Target, OmpA-like domain-containing protein from Verrucomicrobia subdivision 6: MRVEGHTDSDPIASVLAQYYPTNWELSTARAAAAVRTLQATGMVPAERLAAVGYGDSHPVAPNDTVEGKAKNRRVEIIFKPIPKP
Starting binder, a 70-residue minibinder: QEVIYEGEFDKNGELTFERKSNTPESDPKVIRRATKYAYLFYLNSGLKDRTVRVRIELSDDEVRVRIFIQ

Modelled complex:
Amino acid sequence: MRVEGHTDSDPIASVLAQYYPTNWELSTARAAAAVRTLQATGMVPAERLAAVGYGDSHPVAPNDTVEGKAKNRRVEIIFKPIPKP
Amino acid sequence: QEVIYEGEFDKNGELTFERKSNTPESDPKVIRRATKYAYLFYLNSGLKDRTVRVRIELSDDEVRVRIFIQ
């Protein structure tokens, strides 16, 4: 199971920049938090979890509209429908 | 080949989905797993006071759960 963090292309708000200087830090932190949640439930073993931050490098919509940016601000959880041994 | 579901968590944490593709329905067990992962993220991310949109995309080899953050 892989968890991916994604952002829109906006710069990090100044209040957050001391914790998340760029969209790389923010996206990675979101993915890591989701992985920790999944691990804590015991539903997915740690060796099968991965957290990945993509910053704003993998948009699914244009970053020049409000609607497009809203679609880019996302977390994605990816798994195989039938787990392999 | 791709099956798409779209839905949202309301402010009370209730999730509704609607199938958005003309392909045959997916295995209900796979949809239940995808929904459960989205719900766990929703509960633990501080998003419960908002409407949160979710999109599930299924193919033969991958399930992708997209959770849109305001």

Everything reported here, structures and outcomes alike, was computed by a model and not measured in an experiment.

The first variant carried methionine in place of Val65. This valine sat in strand 4 of the binder, where its backbone hydrogen-bonded to the backbone of the target's Ile77. Probably, the change left the binder holding the target less tightly than the parent sequence did, so Val65 was retained. The backbone pairing survived, and Met65 added side-chain contact with Ile77. On the neighboring helix, however, Ala34 lost its contact with the target's Phe79, and Tyr37 lost its contact with Ile77. The longer side chain may have cost more in the surrounding packing than it returned.

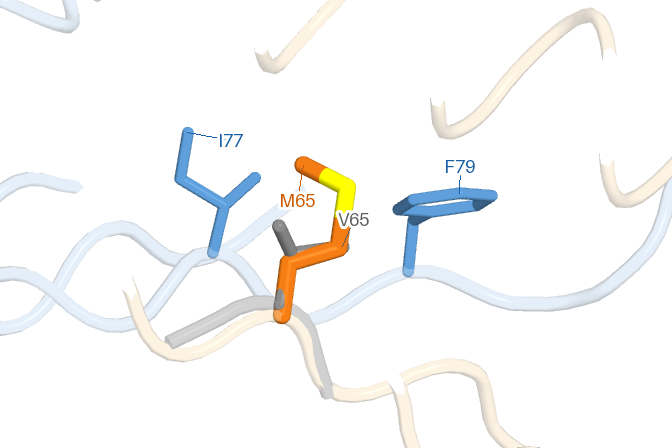
Methionine in place of Val65, with the old side chain in gray, the new one in orange, and the target's Ile77 and Phe79 in blue. These views use one predicted model apiece and draw its polar contacts as dashes; only those that persist from model to model count as bonds in the text.

The next variant placed tyrosine in place of Phe68, near the end of strand 4. The phenylalanine had rested against the target's Lys71 and Arg74. In this variant, the interaction with the target was predicted to be preserved at about its former strength, and the parent sequence stayed unchanged. Tyr68 kept the contact with Lys71 but not the one with Arg74, which was now touched by the binder's Arg66. Tyrosine retains the aromatic ring and adds a hydroxyl, a modest change that plausibly suits a site beside a charged lysine.

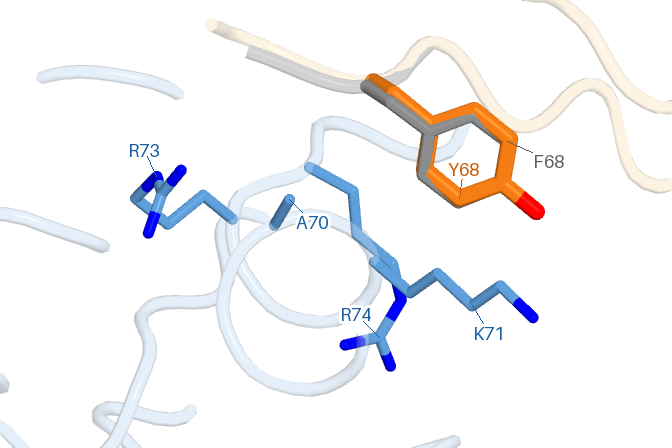
Tyrosine in place of Phe68, shown with the target's Ala70, Lys71, Arg73 and Arg74.

Tyrosine was then tried in place of Arg64, in the middle of strand 4. The arginine formed salt bridges with the target's Glu4 and Glu76 and lay against Ile78, although it also sat near the like-charged Arg2. The change was predicted to leave the binder's hold on the target about as it was, and it was not carried forward. Tyr64 gave up both salt bridges but stayed against Ile78. Elsewhere, the binder's Asp61 paired with the target's Lys80, and its Glu62 paired with Arg2. These new charge pairs may have offset the lost ones.

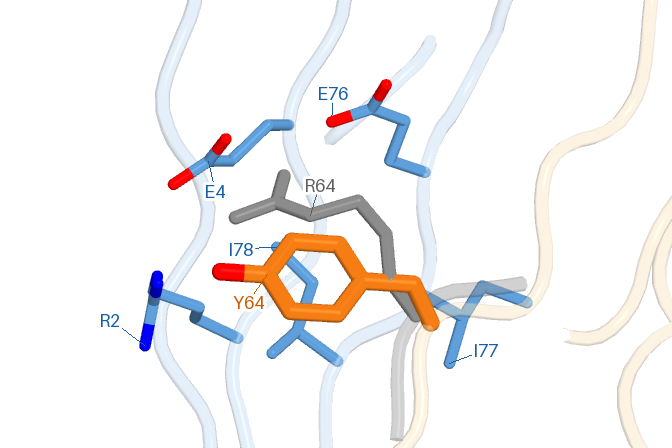
Tyrosine in place of Arg64, shown with the target's Arg2, Glu4, Glu76, Ile77 and Ile78.

Two changes came together in the following variant: asparagine in place of Asp61 and phenylalanine in place of Ile69. Asp61, in the loop before strand 4, made only marginal contact with the target's Lys80 and Pro81. Ile69, just past the strand, touched Arg30 and Arg74 and hydrogen-bonded to Arg73 through its backbone. The model placed this variant about level with the parent sequence, which was kept. Asn61 was as marginal as the aspartate had been. Phe69 held the same backbone bonds and spread its contact to Arg73 and Val75. The larger hydrophobic surface brought no predicted gain, and the contacts do not explain why.

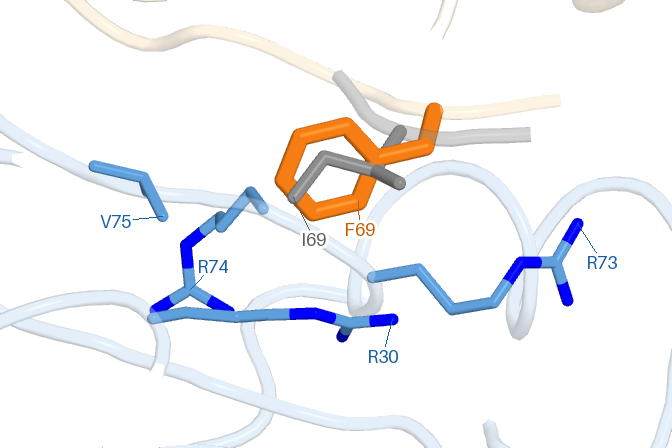
Phenylalanine in place of Ile69, shown with the target's Arg30, Arg73, Arg74 and Val75.

The next variant combined isoleucine in place of Arg33 with arginine in place of Tyr37, both on helix 1. Arg33 had lain against the target's Phe79, with its side chain hydrogen-bonded to the backbone of Pro81. Tyr37 had touched a nonpolar group: Met1, Leu38, Met43, Ile77 and Phe79. Probably, the pair of changes left the binder holding the target less tightly, and neither was kept. Ile33 still met Phe79 but lost the hydrogen bond, while Arg37 retained only Met1 and Phe79. A charged side chain is a poor substitute for an aromatic one among nonpolar neighbors, which may explain the loss, although the two changes were not separated.

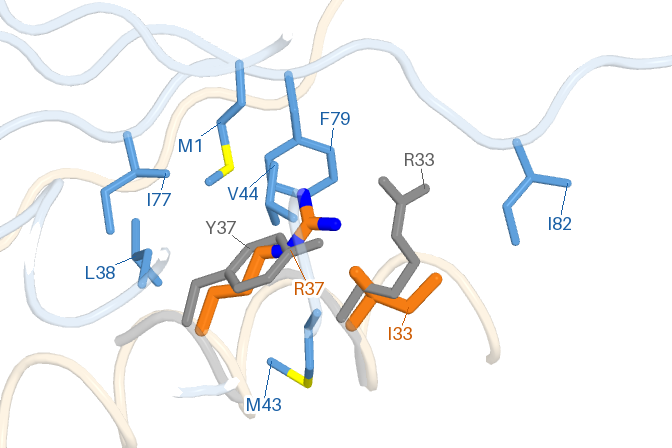
Arginine in place of Tyr37 and isoleucine in place of Arg33, shown with the target's Met1, Leu38, Met43, Val44, Ile77, Phe79 and Ile82.

Position 64 was then revisited, with leucine in place of Arg64 and its salt bridges to the target's Glu4 and Glu76. In this variant, the interaction with the target was predicted to be preserved, again at about the parent's level, and the arginine remained. Leu64 kept contact with Glu76 and Ile78 but formed no charge pairs. As with tyrosine at this site, contact with Ile78 persisted, and that nonpolar contact may be enough to make up for the missing charge.

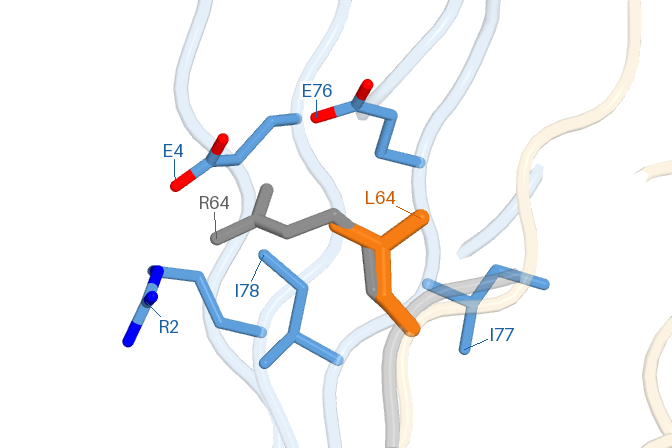
Leucine in place of Arg64, shown with the target's Arg2, Glu4, Glu76, Ile77 and Ile78.

Glutamate in place of Lys36 reversed a charge on helix 1. The lysine's only target contact was with Met43. The change was predicted to leave the hold on the target about as it was, and the parent sequence was not altered. Glu36 made only slight contact with Met43. Methionine is uncharged, so the sign of the charge facing it probably mattered little.

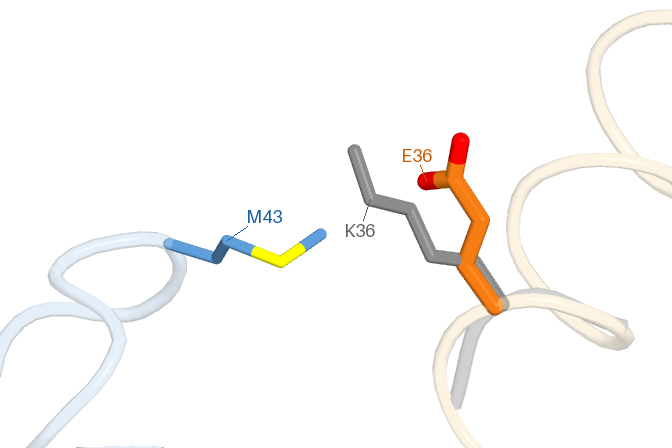
Glutamate in place of Lys36, shown with the target's Met43.

Another paired variant had phenylalanine in place of Arg64 and valine in place of Ile69. The first removed the arginine that bridged to the target's Glu4 and Glu76; the second shortened the side chain that touched Arg30 and Arg74. The model ranked the pair about level with the parent sequence, and neither change was adopted. Phe64 lay against Ile78. Val69 kept a backbone bond to Arg73 and touched Arg73 and Arg74, but no longer reached Arg30. The binder's Glu62 also formed a salt bridge with Arg2, which may have compensated for part of the lost charge pairing.

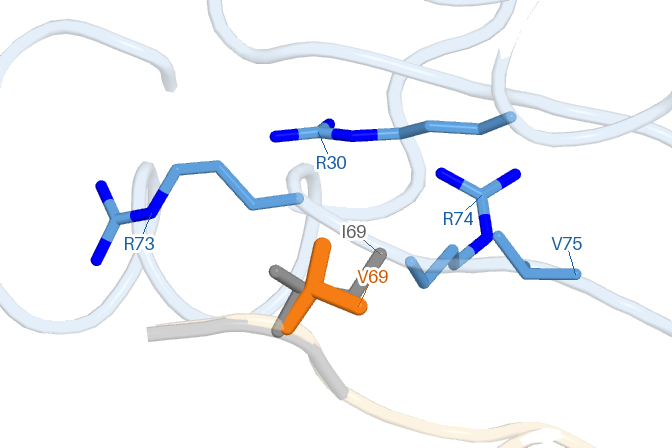
Valine in place of Ile69, shown with the target's Arg30, Arg73, Arg74 and Val75.

Strand 4 was changed twice in the next variant, with phenylalanine in place of Val65 and arginine in place of Phe68. Val65 supplied the backbone pairing with the target's Ile77, and Phe68 lay against Lys71 and Arg74. Probably, these changes left the binder holding the target less tightly, and both were dropped. Phe65 kept its backbone bond and added contact with Ile77, while Arg68 formed a salt bridge with the target's Glu67. As with methionine at position 65, the helix lost the contacts of Ala34 with Phe79 and of Tyr37 with Ile77. Bulk at position 65 may therefore have disturbed the helix packing, though the arginine could also have contributed.

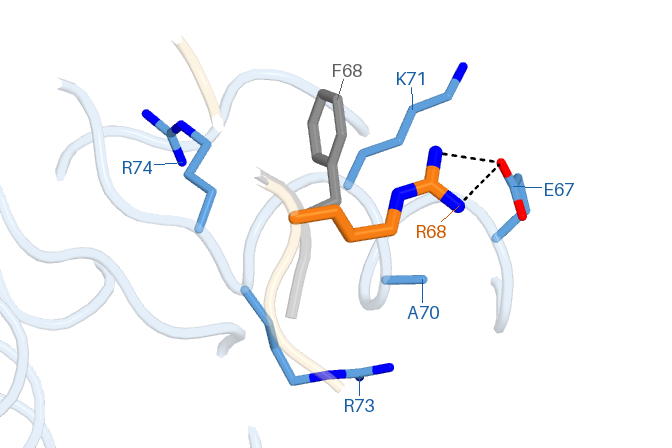
Arginine in place of Phe68, shown with the target's Glu67, Ala70, Lys71, Arg73 and Arg74.

Glutamate in place of Arg53 was then combined with leucine in place of Val63. Arg53, in strand 3, had no steady contact with the target. Val63, in strand 4, paired its backbone with Phe79 and touched Phe79 and Pro81. In this variant, the interaction with the target was predicted to be weakened, and the parent sequence stood. The binder was modeled in a different placement, in which Leu63 had no steady target contact and Glu53 sat near the like-charged Glu76. That repulsion may have contributed, but the altered placement makes it impossible to assign the loss to either change.

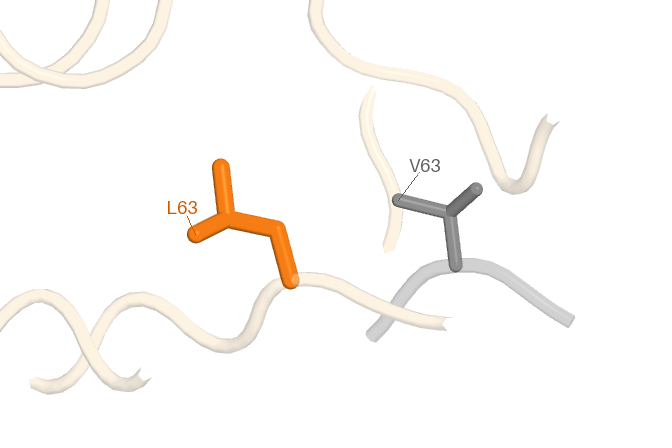
Leucine in place of Val63, with the old binder laid onto the new pose; no target residue is close enough to be drawn.

On helix 1, leucine was placed in place of Phe41, which had rested against the target's Ala34 and Val75. The change was predicted to leave the binder's hold on the target tighter than before, and Leu41 became part of the parent sequence. The smaller side chain kept Val75 and exchanged Ala34 for Ile77. Nearby, the side chain of Asn44 gained a hydrogen bond to Thr37, while Lys36 lost Met43 and Phe68 lost Arg74. Leucine, still nonpolar but less bulky, probably fitted better beside these aliphatic residues.

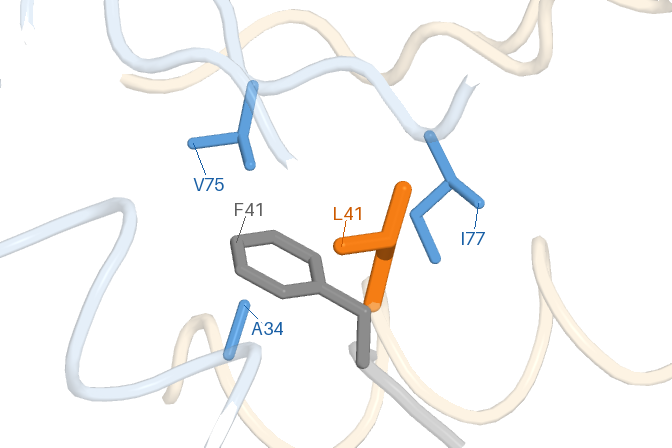
Leucine in place of Phe41, shown with the target's Ala34, Val75 and Ile77.

With Leu41 in place, valine was tried in place of Ile67, a strand 4 residue that paired its backbone with the target's Val75 and also touched that residue with its side chain. The model placed this variant about level with the new parent sequence, and Ile67 was retained. Val67 kept the backbone bond but lost the side-chain contact. Since the backbone pairing was unchanged, removing one methylene group may have cost little.

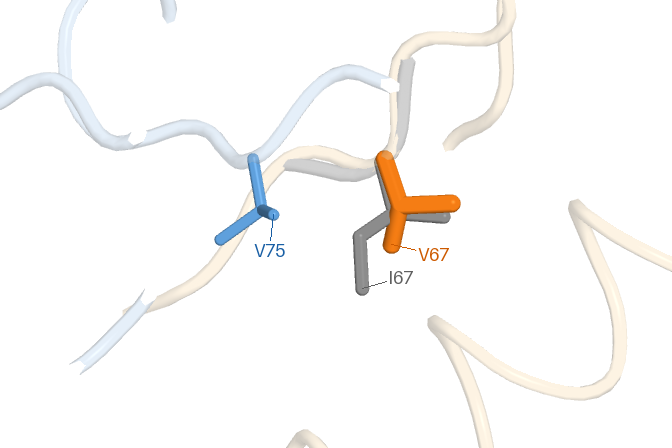
Valine in place of Ile67, shown with the target's Val75.

Tryptophan in place of Val63 returned to the residue that paired with the backbone of the target's Phe79 and touched Phe79 and Pro81. Probably, the change left the binder holding the target about as tightly as before, and the valine was kept. Trp63 preserved all of those contacts. Val30 gained contact with Phe79, but Arg33 lost its hydrogen bond to the backbone of Pro81. This gain and loss may have roughly balanced.

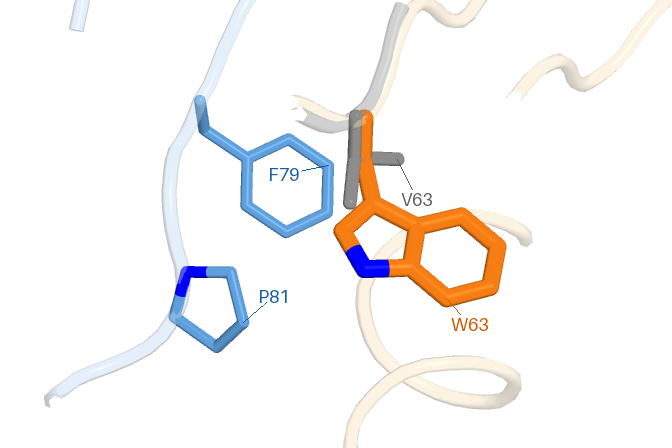
Tryptophan in place of Val63, shown with the target's Phe79 and Pro81.

The next variant joined methionine in place of Arg33 with valine in place of Ile67. Arg33 touched the target's Phe79 and hydrogen-bonded to the backbone of Pro81; Ile67 paired with and touched Val75. In this variant, the interaction with the target was predicted to be preserved at about the same strength, and neither change was carried forward. Met33 stayed against Phe79 without the hydrogen bond, and Val67 again kept only its backbone pairing. Nonpolar contact with Phe79 may have made up for the missing bond at position 33.

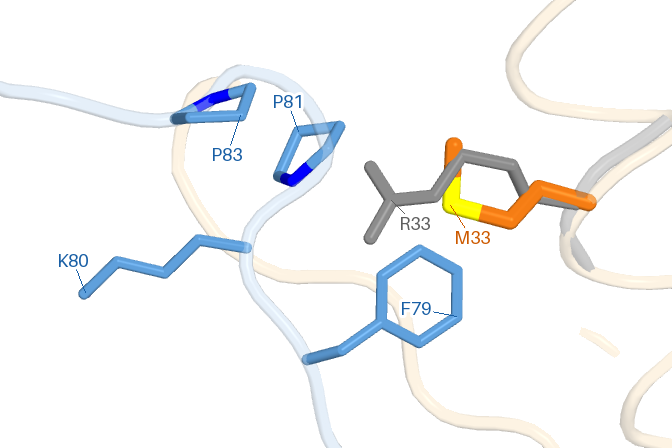
Methionine in place of Arg33, shown with the target's Phe79, Lys80, Pro81 and Pro83.

Aspartate was then placed in place of Glu25, a loop residue with no steady contact with the target. The change was predicted to leave the hold on the target about as it was, and the glutamate stayed. Asp25 made no steady contact either. The two residues carry the same charge, and the site lies away from the interface, so little effect would be expected.

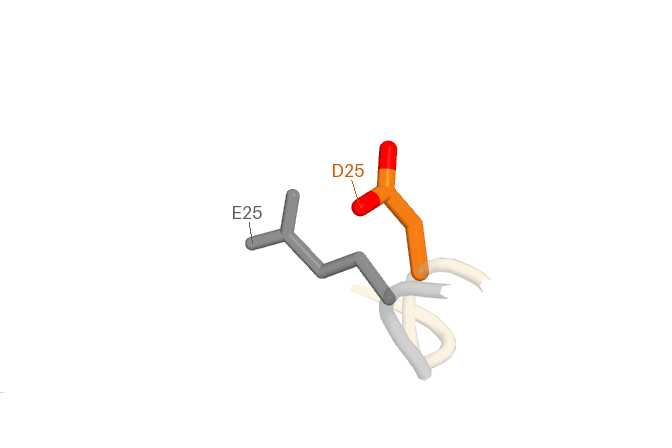
Aspartate in place of Glu25; no target residue is close enough to be drawn.

Alanine in place of Asn44 was paired with tyrosine in place of Phe68. In the parent sequence, Asn44 touched the target's Ala33 and hydrogen-bonded to Thr37 from helix 1, while Phe68 lay against Lys71. The model ranked this variant above the parent sequence, and both changes were carried forward. Ala44 rested against Ala34 and Thr37, and Tyr68 kept its contact with Lys71. Tyrosine alone had made little difference in the starting sequence, which points toward the small, nonpolar alanine. That earlier test preceded Leu41, however, so the credit remains unsettled.

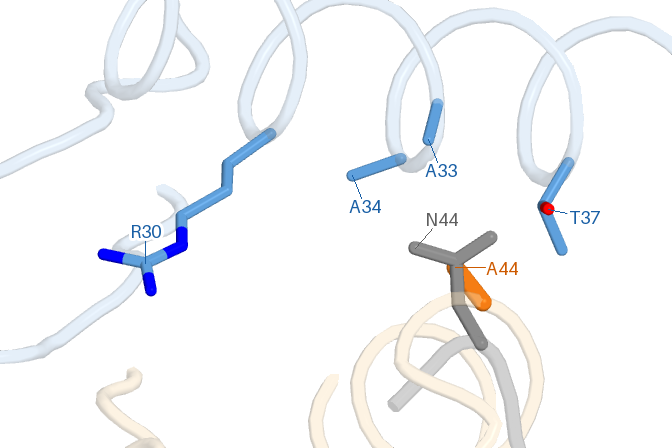
Alanine in place of Asn44, shown with the target's Arg30, Ala33, Ala34 and Thr37.

Two helix 1 residues were changed next, with alanine in place of Val30 and lysine in place of Leu40. Val30 touched the target's Pro81, and Leu40 lay among Thr37, Leu38, Thr41 and Met43. Probably, the pair left the binder holding the target far less tightly, and the parent sequence was retained. The binder shifted in the model, and neither new residue had steady target contact. Tyr37, Leu41 and Ala44 each lost a contact as well. Placing a charge where leucine had met a largely nonpolar patch is a likely cause, but the smaller residue at position 30 may have added to the loss.

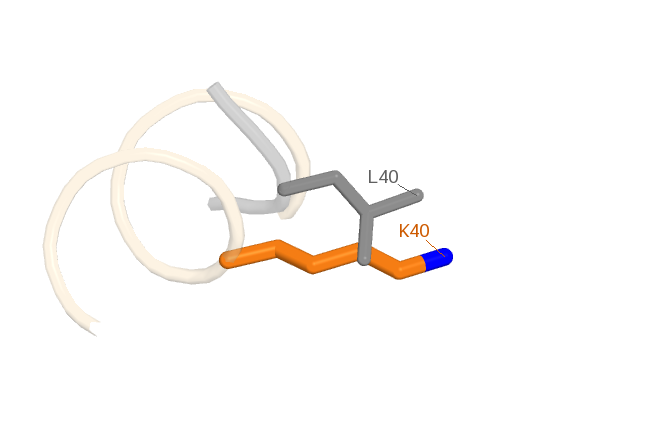
Lysine in place of Leu40, with the old binder laid onto the new pose; no target residue is close enough to be drawn.

Leucine in place of Arg33 was combined with methionine in place of Glu62. Arg33 again supplied contact with the target's Phe79 and a hydrogen bond to the backbone of Pro81; Glu62, in strand 4, touched Ile78. In this variant, the interaction with the target was predicted to be preserved at about the parent's strength, and neither change was adopted. Leu33 kept Phe79 but not the hydrogen bond, and Met62 still touched Ile78. Arg64 also lost its salt bridge with Glu4. The retained nonpolar contacts may have offset these polar losses.

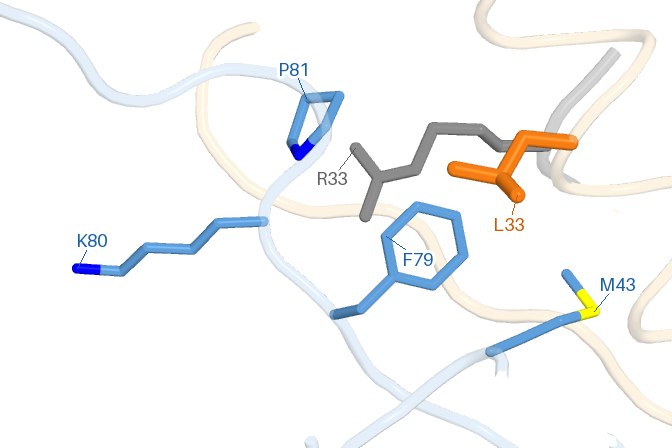
Leucine in place of Arg33, shown with the target's Met43, Phe79, Lys80 and Pro81.

The best predicted sequence was therefore the parent with Leu41, Ala44 and Tyr68, which ranked above the starting binder: QEVIYEGEFDKNGELTFERKSNTPESDPKVIRRATKYAYLLYLASGLKDRTVRVRIELSDDEVRVRIYIQ

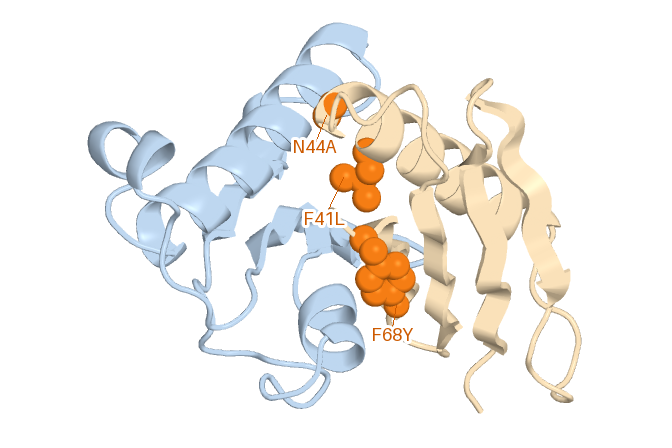
The whole complex, with the target in pale blue, the binder in pale orange, and the side chains that differ from the start shown as orange spheres.

The predictions favor a binder that presents a mostly nonpolar helix face and a pairing strand to this target. On the helix, Leu40 faced Thr37, Leu38, Thr41 and Met43, while Tyr37 covered Met1, Leu38, Ile77 and Phe79. The variants that put a charge at either position fared worse, although each also carried a second change. Position 41 favored leucine over phenylalanine beside Val75 and Ile77, the clearest single-residue lesson. Small, nonpolar alanine at position 44 appeared suitable near Ala34 and Thr37, but it was tested only alongside Tyr68.

In strand 4, backbone pairing with Val75, Ile77 and Phe79 ran through positions 67, 65 and 63. Position 65 favored compact valine: methionine alone was worse, as was phenylalanine in a paired variant. Position 67 accepted valine or isoleucine. Position 63 accepted tryptophan, while the poor result with leucine came with another change and a different placement.

Other sites were more forgiving. Position 64 tolerated arginine, tyrosine or leucine, and phenylalanine in a pair, so its salt bridges did not appear essential. Position 33 tolerated methionine or leucine in pairs, position 36 accepted either charge, and position 69 accepted phenylalanine or valine in pairs. An aromatic residue at position 68 suited Lys71; arginine there was tried only in a poorer pair. The predictions advise most strongly against charges within the nonpolar helix face and added bulk at position 65.